Nanobody design against a Methylobacterium DUF2267 protein

A glycine at the very end of the target sequence is the most distinctive residue of this site: it has no side chain, yet the starting nanobody surrounds it with framework and CDR3 residues. The target is a DUF2267 domain-containing protein from Methylobacterium, and the sequence shown may be one domain of it. Every structure and binding outcome here is computed, and nothing has been measured.

Target: MSETDPSADRAATIERLSERLSGFVQGIGMSGADAREIIDRVIASDPQAGDGDLMAKARTWMLIALG

Starting nanobody: QVQLQESGGGLVQAGGSLTLSCAVSGLTSSRNLYGWFRQAPGKEREFVAAIITRGGSTYYTDSVKGRFTISRDNAKNTVFLQMNSLKPEDTAVYYCAARDLRRPYSSSLHGGYGYWGQGTQVTVSS

Predicted complex (target, then binder):
Amino acid sequence: MSETDPSADRAATIERLSERLSGFVQGIGMSGADAREIIDRVIASDPQAGDGDLMAKARTWMLIALG
Amino acid sequence: QVQLQESGGGLVQAGGSLTLSCAVSGLTSSRNLYGWFRQAPGKEREFVAAIITRGGSTYYTDSVKGRFTISRDNAKNTVFLQMNSLKPEDTAVYYCAARDLRRPYSSSLHGGYGYWGQGTQVTVSS
């Protein structure tokens, strides 16, 4: 199995984080599309971070984006 | 008509404490997100803290974690920001903001917080 596409790995990470954050995203009333865009930017901002750190950053960035 | 009015700002020495209050009137929804933001002269407004009324979950920007606490009263009409161990870098106008969580947010509809106060000045002297 070749490692062919960082975009596929990133897409899988976005999907995973979106599922884990779905309760928070629904709780603040943000659309899934907007949340996905923020998650994408968060991953780009710190590509070496683990899921826990990415989720914490994503929640903060979502709260910032509302303001 | 929804109104938010901040109070409790003032001059305080570094290391000191202040409690900010945000009186909320006219907001009939029981499902709200409240936030505190601040803006220092010449800087962009930045997020400080938020609380979701359902469940009471709280969130903070990194620079205030462990020093600031956001809370609400039992009547759900007042939001507080307890600020401890204040630093000169905390000097800013602090704004309370509210979002009715029954209203959907989209990036194509500018502004996720629909209601803002006029701000209260906090000045921390060294």
């Amino acid at each position: 199995m070749s490692e062919t596409d960082p975009s596929a790995d990133r897409a899988a990470t976005i999907e995973r984080l979106s599922e884990r954050l779905s309760g928070f995203v629904q709780g603040i009333g943000m659309s899934g599309a907007d949340a996905r865009e923020i998650i994408d930017r968060v991953i780009a901002s710190d590509p070496q971070a683990g899921d826990g750190d990415l989720m914490a950053k994503a929640r903060t960035w979502m709260l910032i984006a509302l303001g | 008509q929804v109104q938010l009015q901040e109070s409790g700002g003032g001059l305080v020495q570094a290391g000191g404490s202040l409690t900010l209050s945000c009186a909320v009137s006219g907001l009939t929804s029981s499902r709200n997100l409240y936030g505190w933001f601040r803006q220092a002269p010449g800087k962009e407004r930045e997020f400080v803290a938020a609380i979701i009324t359902r469940g009471g979950s709280t969130y903070y920007t990194d620079s205030v974690k462990g020093r600031f606490t956001i809370s609400r009263d039992n009547a759900k009409n007042t939001v507080f920001l307890q600020m401890n161990s204040l630093k000169p870098e905390d000097t800013a106008v602090y704004y309370c903001a509210a979002r009715d969580l029954r209203r959907p947010y989209s990036s194509s509809l500018h502004g996720g917080y629909g209601y803002w106060g006029q701000g209260t000045q906090v000045t921390v002297s060294s």

Numbering runs sequentially along each chain rather than following an antibody scheme. The site joins the target's last helix (R59 to L66) and terminal G67 to a stretch running from F24 and I28, through the G29–S31 loop, to D34. Each replacement is made in the nanobody, on the best design so far.

Mutant 1. Checked in silico, L101V looks like a binder upgrade. In CDR3, L101 packs against target I28, while the shorter valine reaches both G27 and I28. Nanobody I52 also gains contacts with target F24 and I28. A compact hydrophobic side chain may let both loops settle closer to this helix. V101 is carried forward.

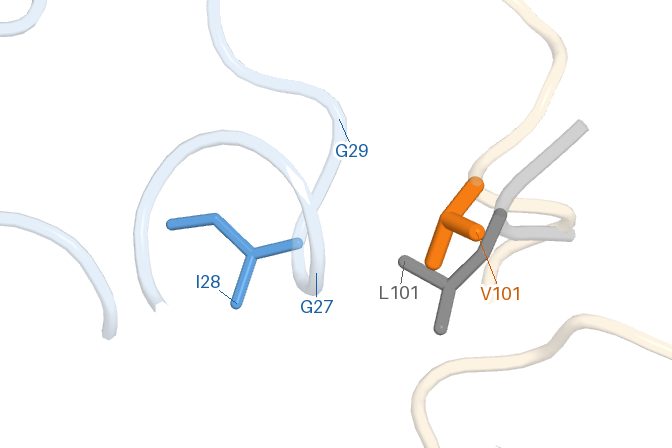
L101V beside target G27, I28 and G29, with the old side chain gray, the new one orange and target residues blue. Throughout, dashed lines are the polar contacts of just the one model drawn; some don't hold up in repeat predictions, and the text doesn't count them.

Mutant 2. Should Y105V and G112I be made together, recognition of the target is predicted to deteriorate sharply. Both lie in CDR3, where Y105 rests on target M30, D34 and L66, and G112 grazes L66. The mutant has no reliable pose to inspect. Losing a broad aromatic surface could be responsible, as could adding bulk at a glycine, and neither replacement is kept.

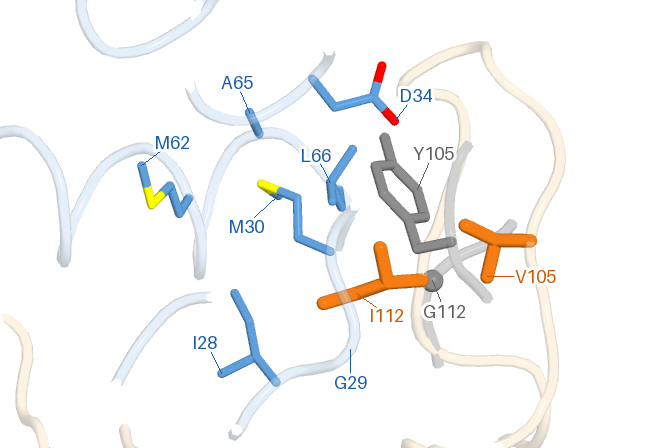
Y105V and G112I with nearby target residues, including M30, D34 and L66.

Mutant 3. Here is what I52L with H110G does in the model: it raises affinity. In CDR2, I52 packs against target F24, G27 and I28, whereas leucine only brushes the latter two. Position 110 in CDR3 makes no consistent target contact with either residue, and nanobody Y105 loses its contact with D34. The contacts do not explain the gain, and neither replacement can be credited alone. Both are carried forward.

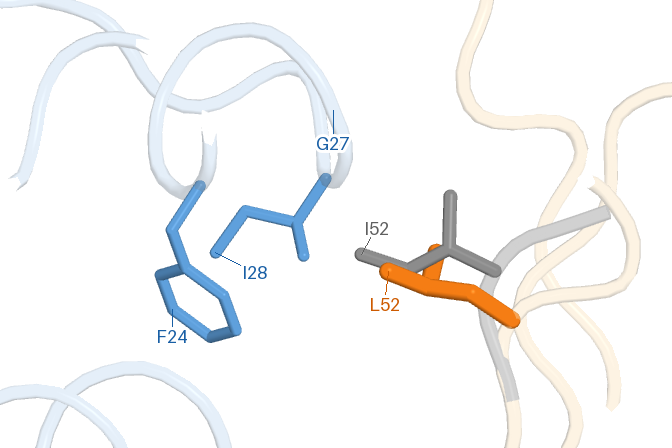
I52L beside target F24, G27 and I28.

Mutant 4. Modelling S106N suggests essentially unchanged binding to the target. Serine and asparagine at this CDR3 position both lie at the fringe of target S31 and D34, so one small polar group seems to serve as well as the other. Framework W116 loses its contact with target G67 at no evident cost. S106 stays.

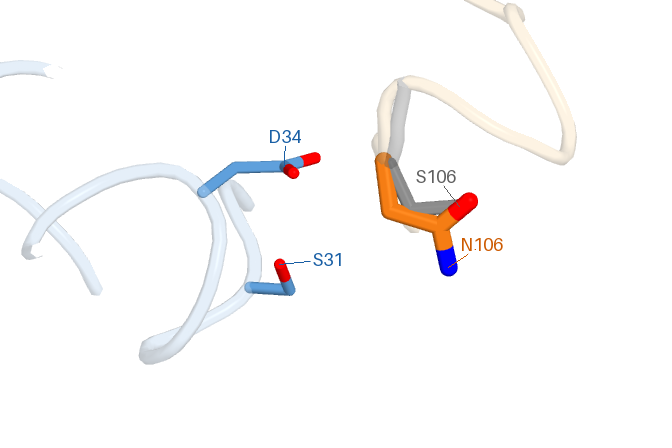
S106N beside target S31 and D34.

Mutant 5. For R99K, the computed binding is a gain over the best design so far. R99 in CDR3 hydrogen-bonds to the backbone of target I28 and G29 and packs on L66. Lysine gives up those bonds here and lies against G29 and L66. It keeps the positive charge with a slimmer tip, which may fit better between the target's loop and last helix. K99 is carried forward.

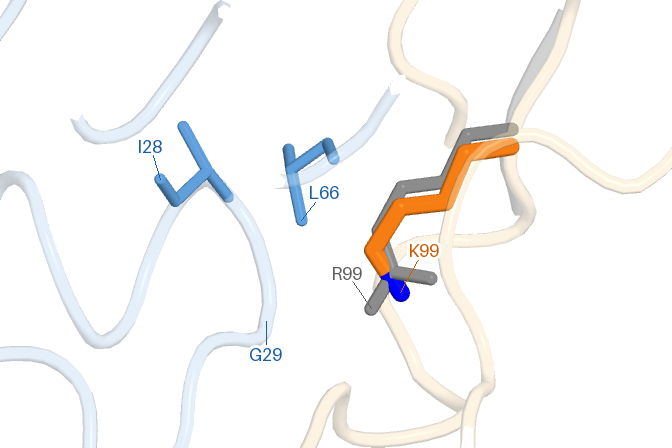
R99K among target I28, G29 and L66.

Mutant 6. The affinity prediction for Y113L is a steep decline from the best design so far. Y113 in CDR3 makes a main-chain hydrogen bond with target L66 and packs over L66 and G67. With leucine, no dependable complex emerges. Leucine could in principle make the same main-chain bond, so the tyrosine side chain is probably what matters, perhaps as a flat cover for the target's end. Y113 stays.

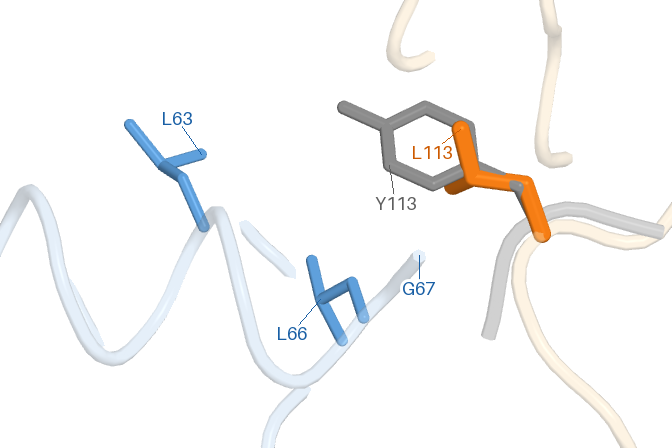
Y113L laid onto the earlier design's pose, with target L63, L66 and G67.

Mutant 7. In silico, R103I looks like a wash. Arginine and isoleucine at this CDR3 position each make only glancing contact with target G29. Trading a charge for a hydrophobic group presumably matters little because the side chain is hardly engaged. R103 stays.

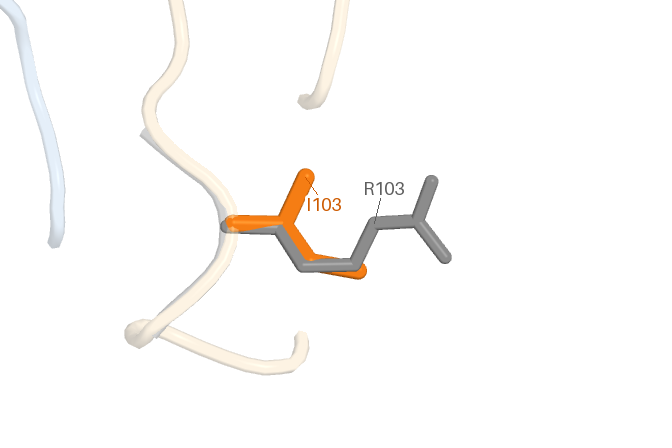
R103I, with no target residue close enough to be drawn.

Mutant 8. Should A50Q be made, recognition of the target is expected to fall off severely. A50 in CDR2 sets its methyl group against target L63, which nanobody L33, F47 and Y59 also contact. The glutamine mutant yields no trustworthy pose. A longer, polar side chain probably finds neither room nor hydrogen-bond partners in this hydrophobic cluster. A50 stays.

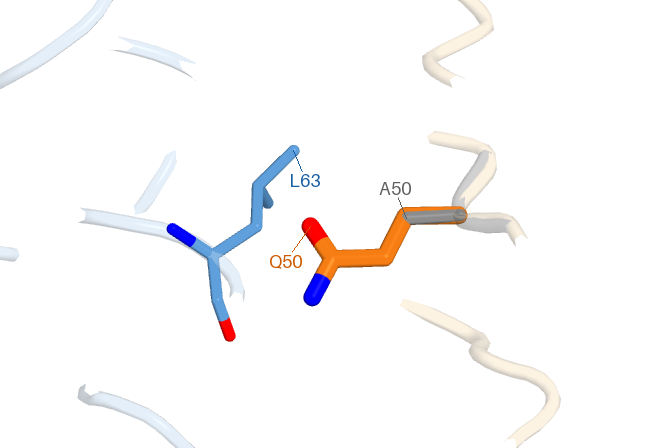
A50Q laid onto the earlier design's pose, with target L63.

Mutant 9. What S107D does, by prediction, is lower affinity. S107 in CDR3 hydrogen-bonds to target D34 through both its backbone and its hydroxyl. Aspartate keeps the backbone bond, loses the other, and brings a negative charge close to that of D34. Repulsion is a likely contributor to the loss, and the replacement is dropped.

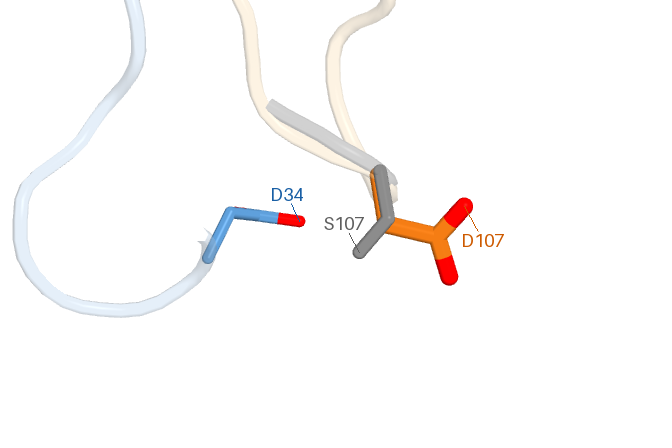
S107D beside target D34.

Mutant 10. Modelling P104K, G112S and Y113W together suggests much poorer binding. Among these CDR3 positions, lysine loses proline's light touch on target G29, and serine skims L66 as glycine does. Tryptophan keeps tyrosine's contacts with L66 and G67 and adds packing and a hydrogen bond to the backbone of L63. Elsewhere, nanobody F47 gains target T60 and nanobody L52 loses target I28. The added contacts do not rescue the mutant, and the loss cannot be assigned to one replacement. None is kept.

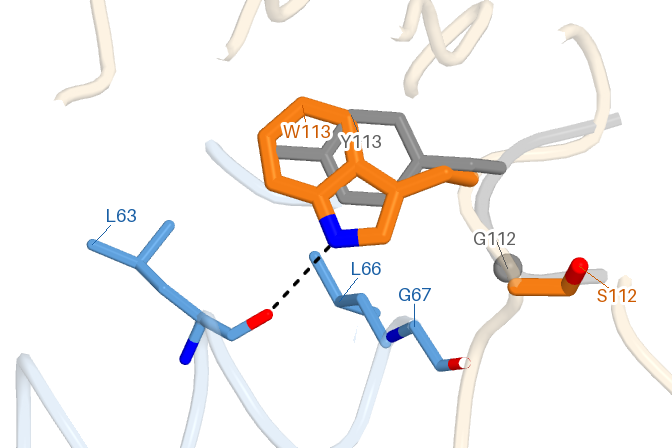
Y113W and G112S with target L63, L66 and G67.

Mutant 11. For R103F with Y105V, the computed binding is a large loss relative to the best design so far. R103 only skirts target G29, but Y105 makes main-chain hydrogen bonds with G29 and S31 and packs on M30, D34 and L66. No convincing pose is found. Y105V is the likelier cause, since it also appears in mutant 2 and position 103 tolerates isoleucine, but it is not tested alone. Both replacements are dropped.

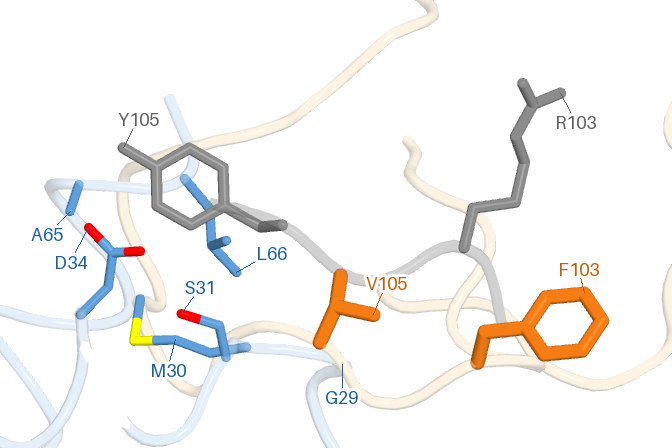
Y105V and R103F laid onto the earlier design's pose, with target residues including G29, M30, S31 and L66.

Mutant 12. The affinity prediction for V101Q with S106R is a decline from the best design so far. Glutamine trades valine's packing on target I28 for packing and a hydrogen bond at the backbone of G27. Arginine rests on target S31, which serine only approaches. The new polar contact may not repay the lost hydrophobic one, though the two effects cannot be separated. Neither replacement is kept.

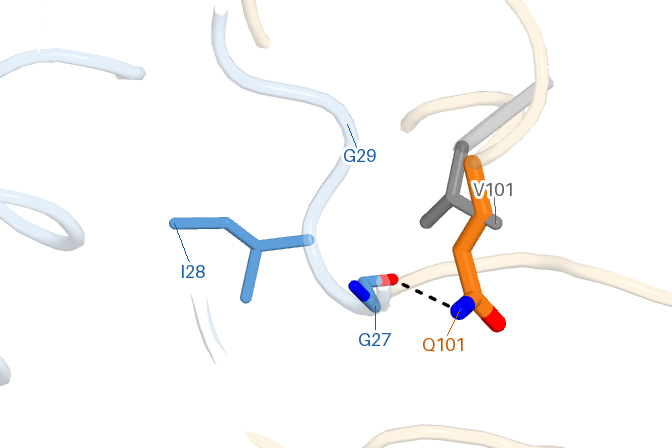
V101Q beside target G27, I28 and G29.

Mutant 13. Checked in silico, Y59M looks like a binder downgrade. At this CDR2 position, tyrosine and methionine both pack on target F24, R59 and L63, so the contacts alone do not account for the difference. A rigid ring may fill that surface better than a flexible chain. Nanobody Y59 stays.

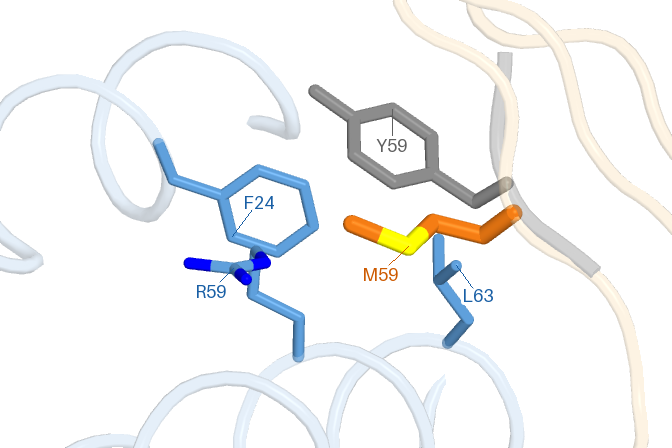
Nanobody Y59M with target F24, R59 and L63.

Mutant 14. Should L33F and S106D be made together, recognition is predicted to deteriorate greatly. L33 in CDR1 bridges target I28 and L63, and S106 lies at the edge of target S31 and D34. The mutant cannot be placed on the target with confidence. Phenylalanine may crowd the hydrophobic center, aspartate may repel D34, or both. Neither is kept.

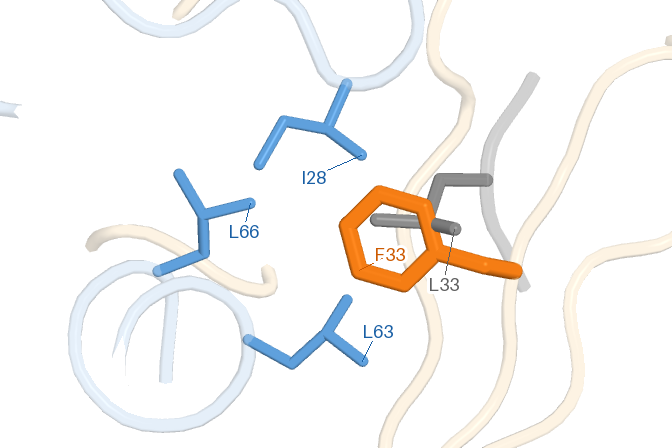
L33F among target I28, L63 and L66.

Mutant 15. Here is what S107L does in the model: it lowers affinity substantially. Leucine keeps the backbone hydrogen bond to target D34 but replaces the hydroxyl's bond with nonpolar packing, and nanobody K99 loses contact with target G29. A hydrocarbon pressed against a carboxylate probably displaces water without offering a polar partner. S107 stays.

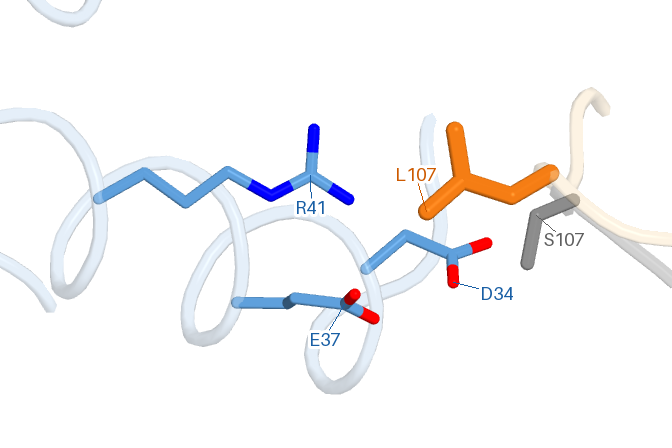
S107L with target D34, E37 and R41.

Mutant 16. Modelling P104L, S106Y and S107R together suggests better binding. Leucine packs on target G29 and tyrosine on target S31, where the old residues make only light contact. Nanobody Y105 gains a further hydrogen bond from its backbone to S31. Arginine keeps only the backbone bond to D34, so serine's hydroxyl is dispensable in this setting. A positive charge may suit this acidic neighborhood, although no salt bridge is seen. Credit belongs to the set, and all three are carried forward.

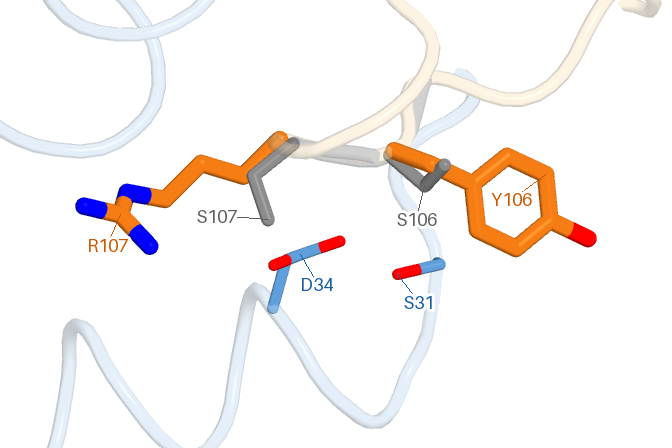
S107R and S106Y beside target S31 and D34.

Mutant 16 is the overall best. It carries I52L, R99K, L101V, P104L, S106Y, S107R and H110G, and is predicted to bind far better than the starting nanobody, with a confidently modelled interface.

Final nanobody: QVQLQESGGGLVQAGGSLTLSCAVSGLTSSRNLYGWFRQAPGKEREFVAAILTRGGSTYYTDSVKGRFTISRDNAKNTVFLQMNSLKPEDTAVYYCAAKDVRRLYYRSLGGGYGYWGQGTQVTVSS

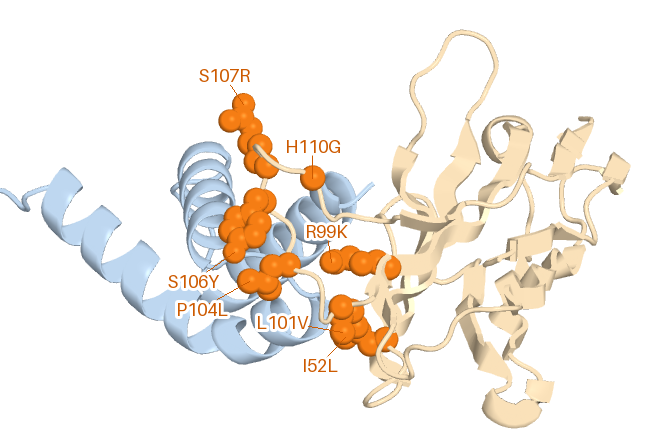
The final complex, with the target pale blue, the nanobody pale orange and the side chains that differ from the start as orange spheres.

The predictions favor a close hydrophobic fit around target L63, supplied by nanobody L33, F47, a small A50 and an aromatic Y59. At the target's end, they favor Y113 over L66 and G67, with framework F37 and W116 packing on G67 and R45 bonding to its backbone. Target I28 suits aliphatic partners, namely V101 and L52. Lysine is preferred to arginine at 99, where it packs on L66 and, in the final model, bonds to the backbone of G29.

Along the target's G29–S31 loop, the predictions favor keeping Y105, with its main-chain bonds and its packing on M30 and L66. L104, Y106 and R107 are favored as a group, and position 103 appears to contribute little. Facing D34, position 107 fares best with serine or, in that group, arginine. The changes to avoid are aspartate or leucine at 107, glutamine at 50, methionine at 59 and leucine at 113. Valine at 105, phenylalanine at 33 and any side chain at G112 are also suspect, though each is tested only alongside other replacements.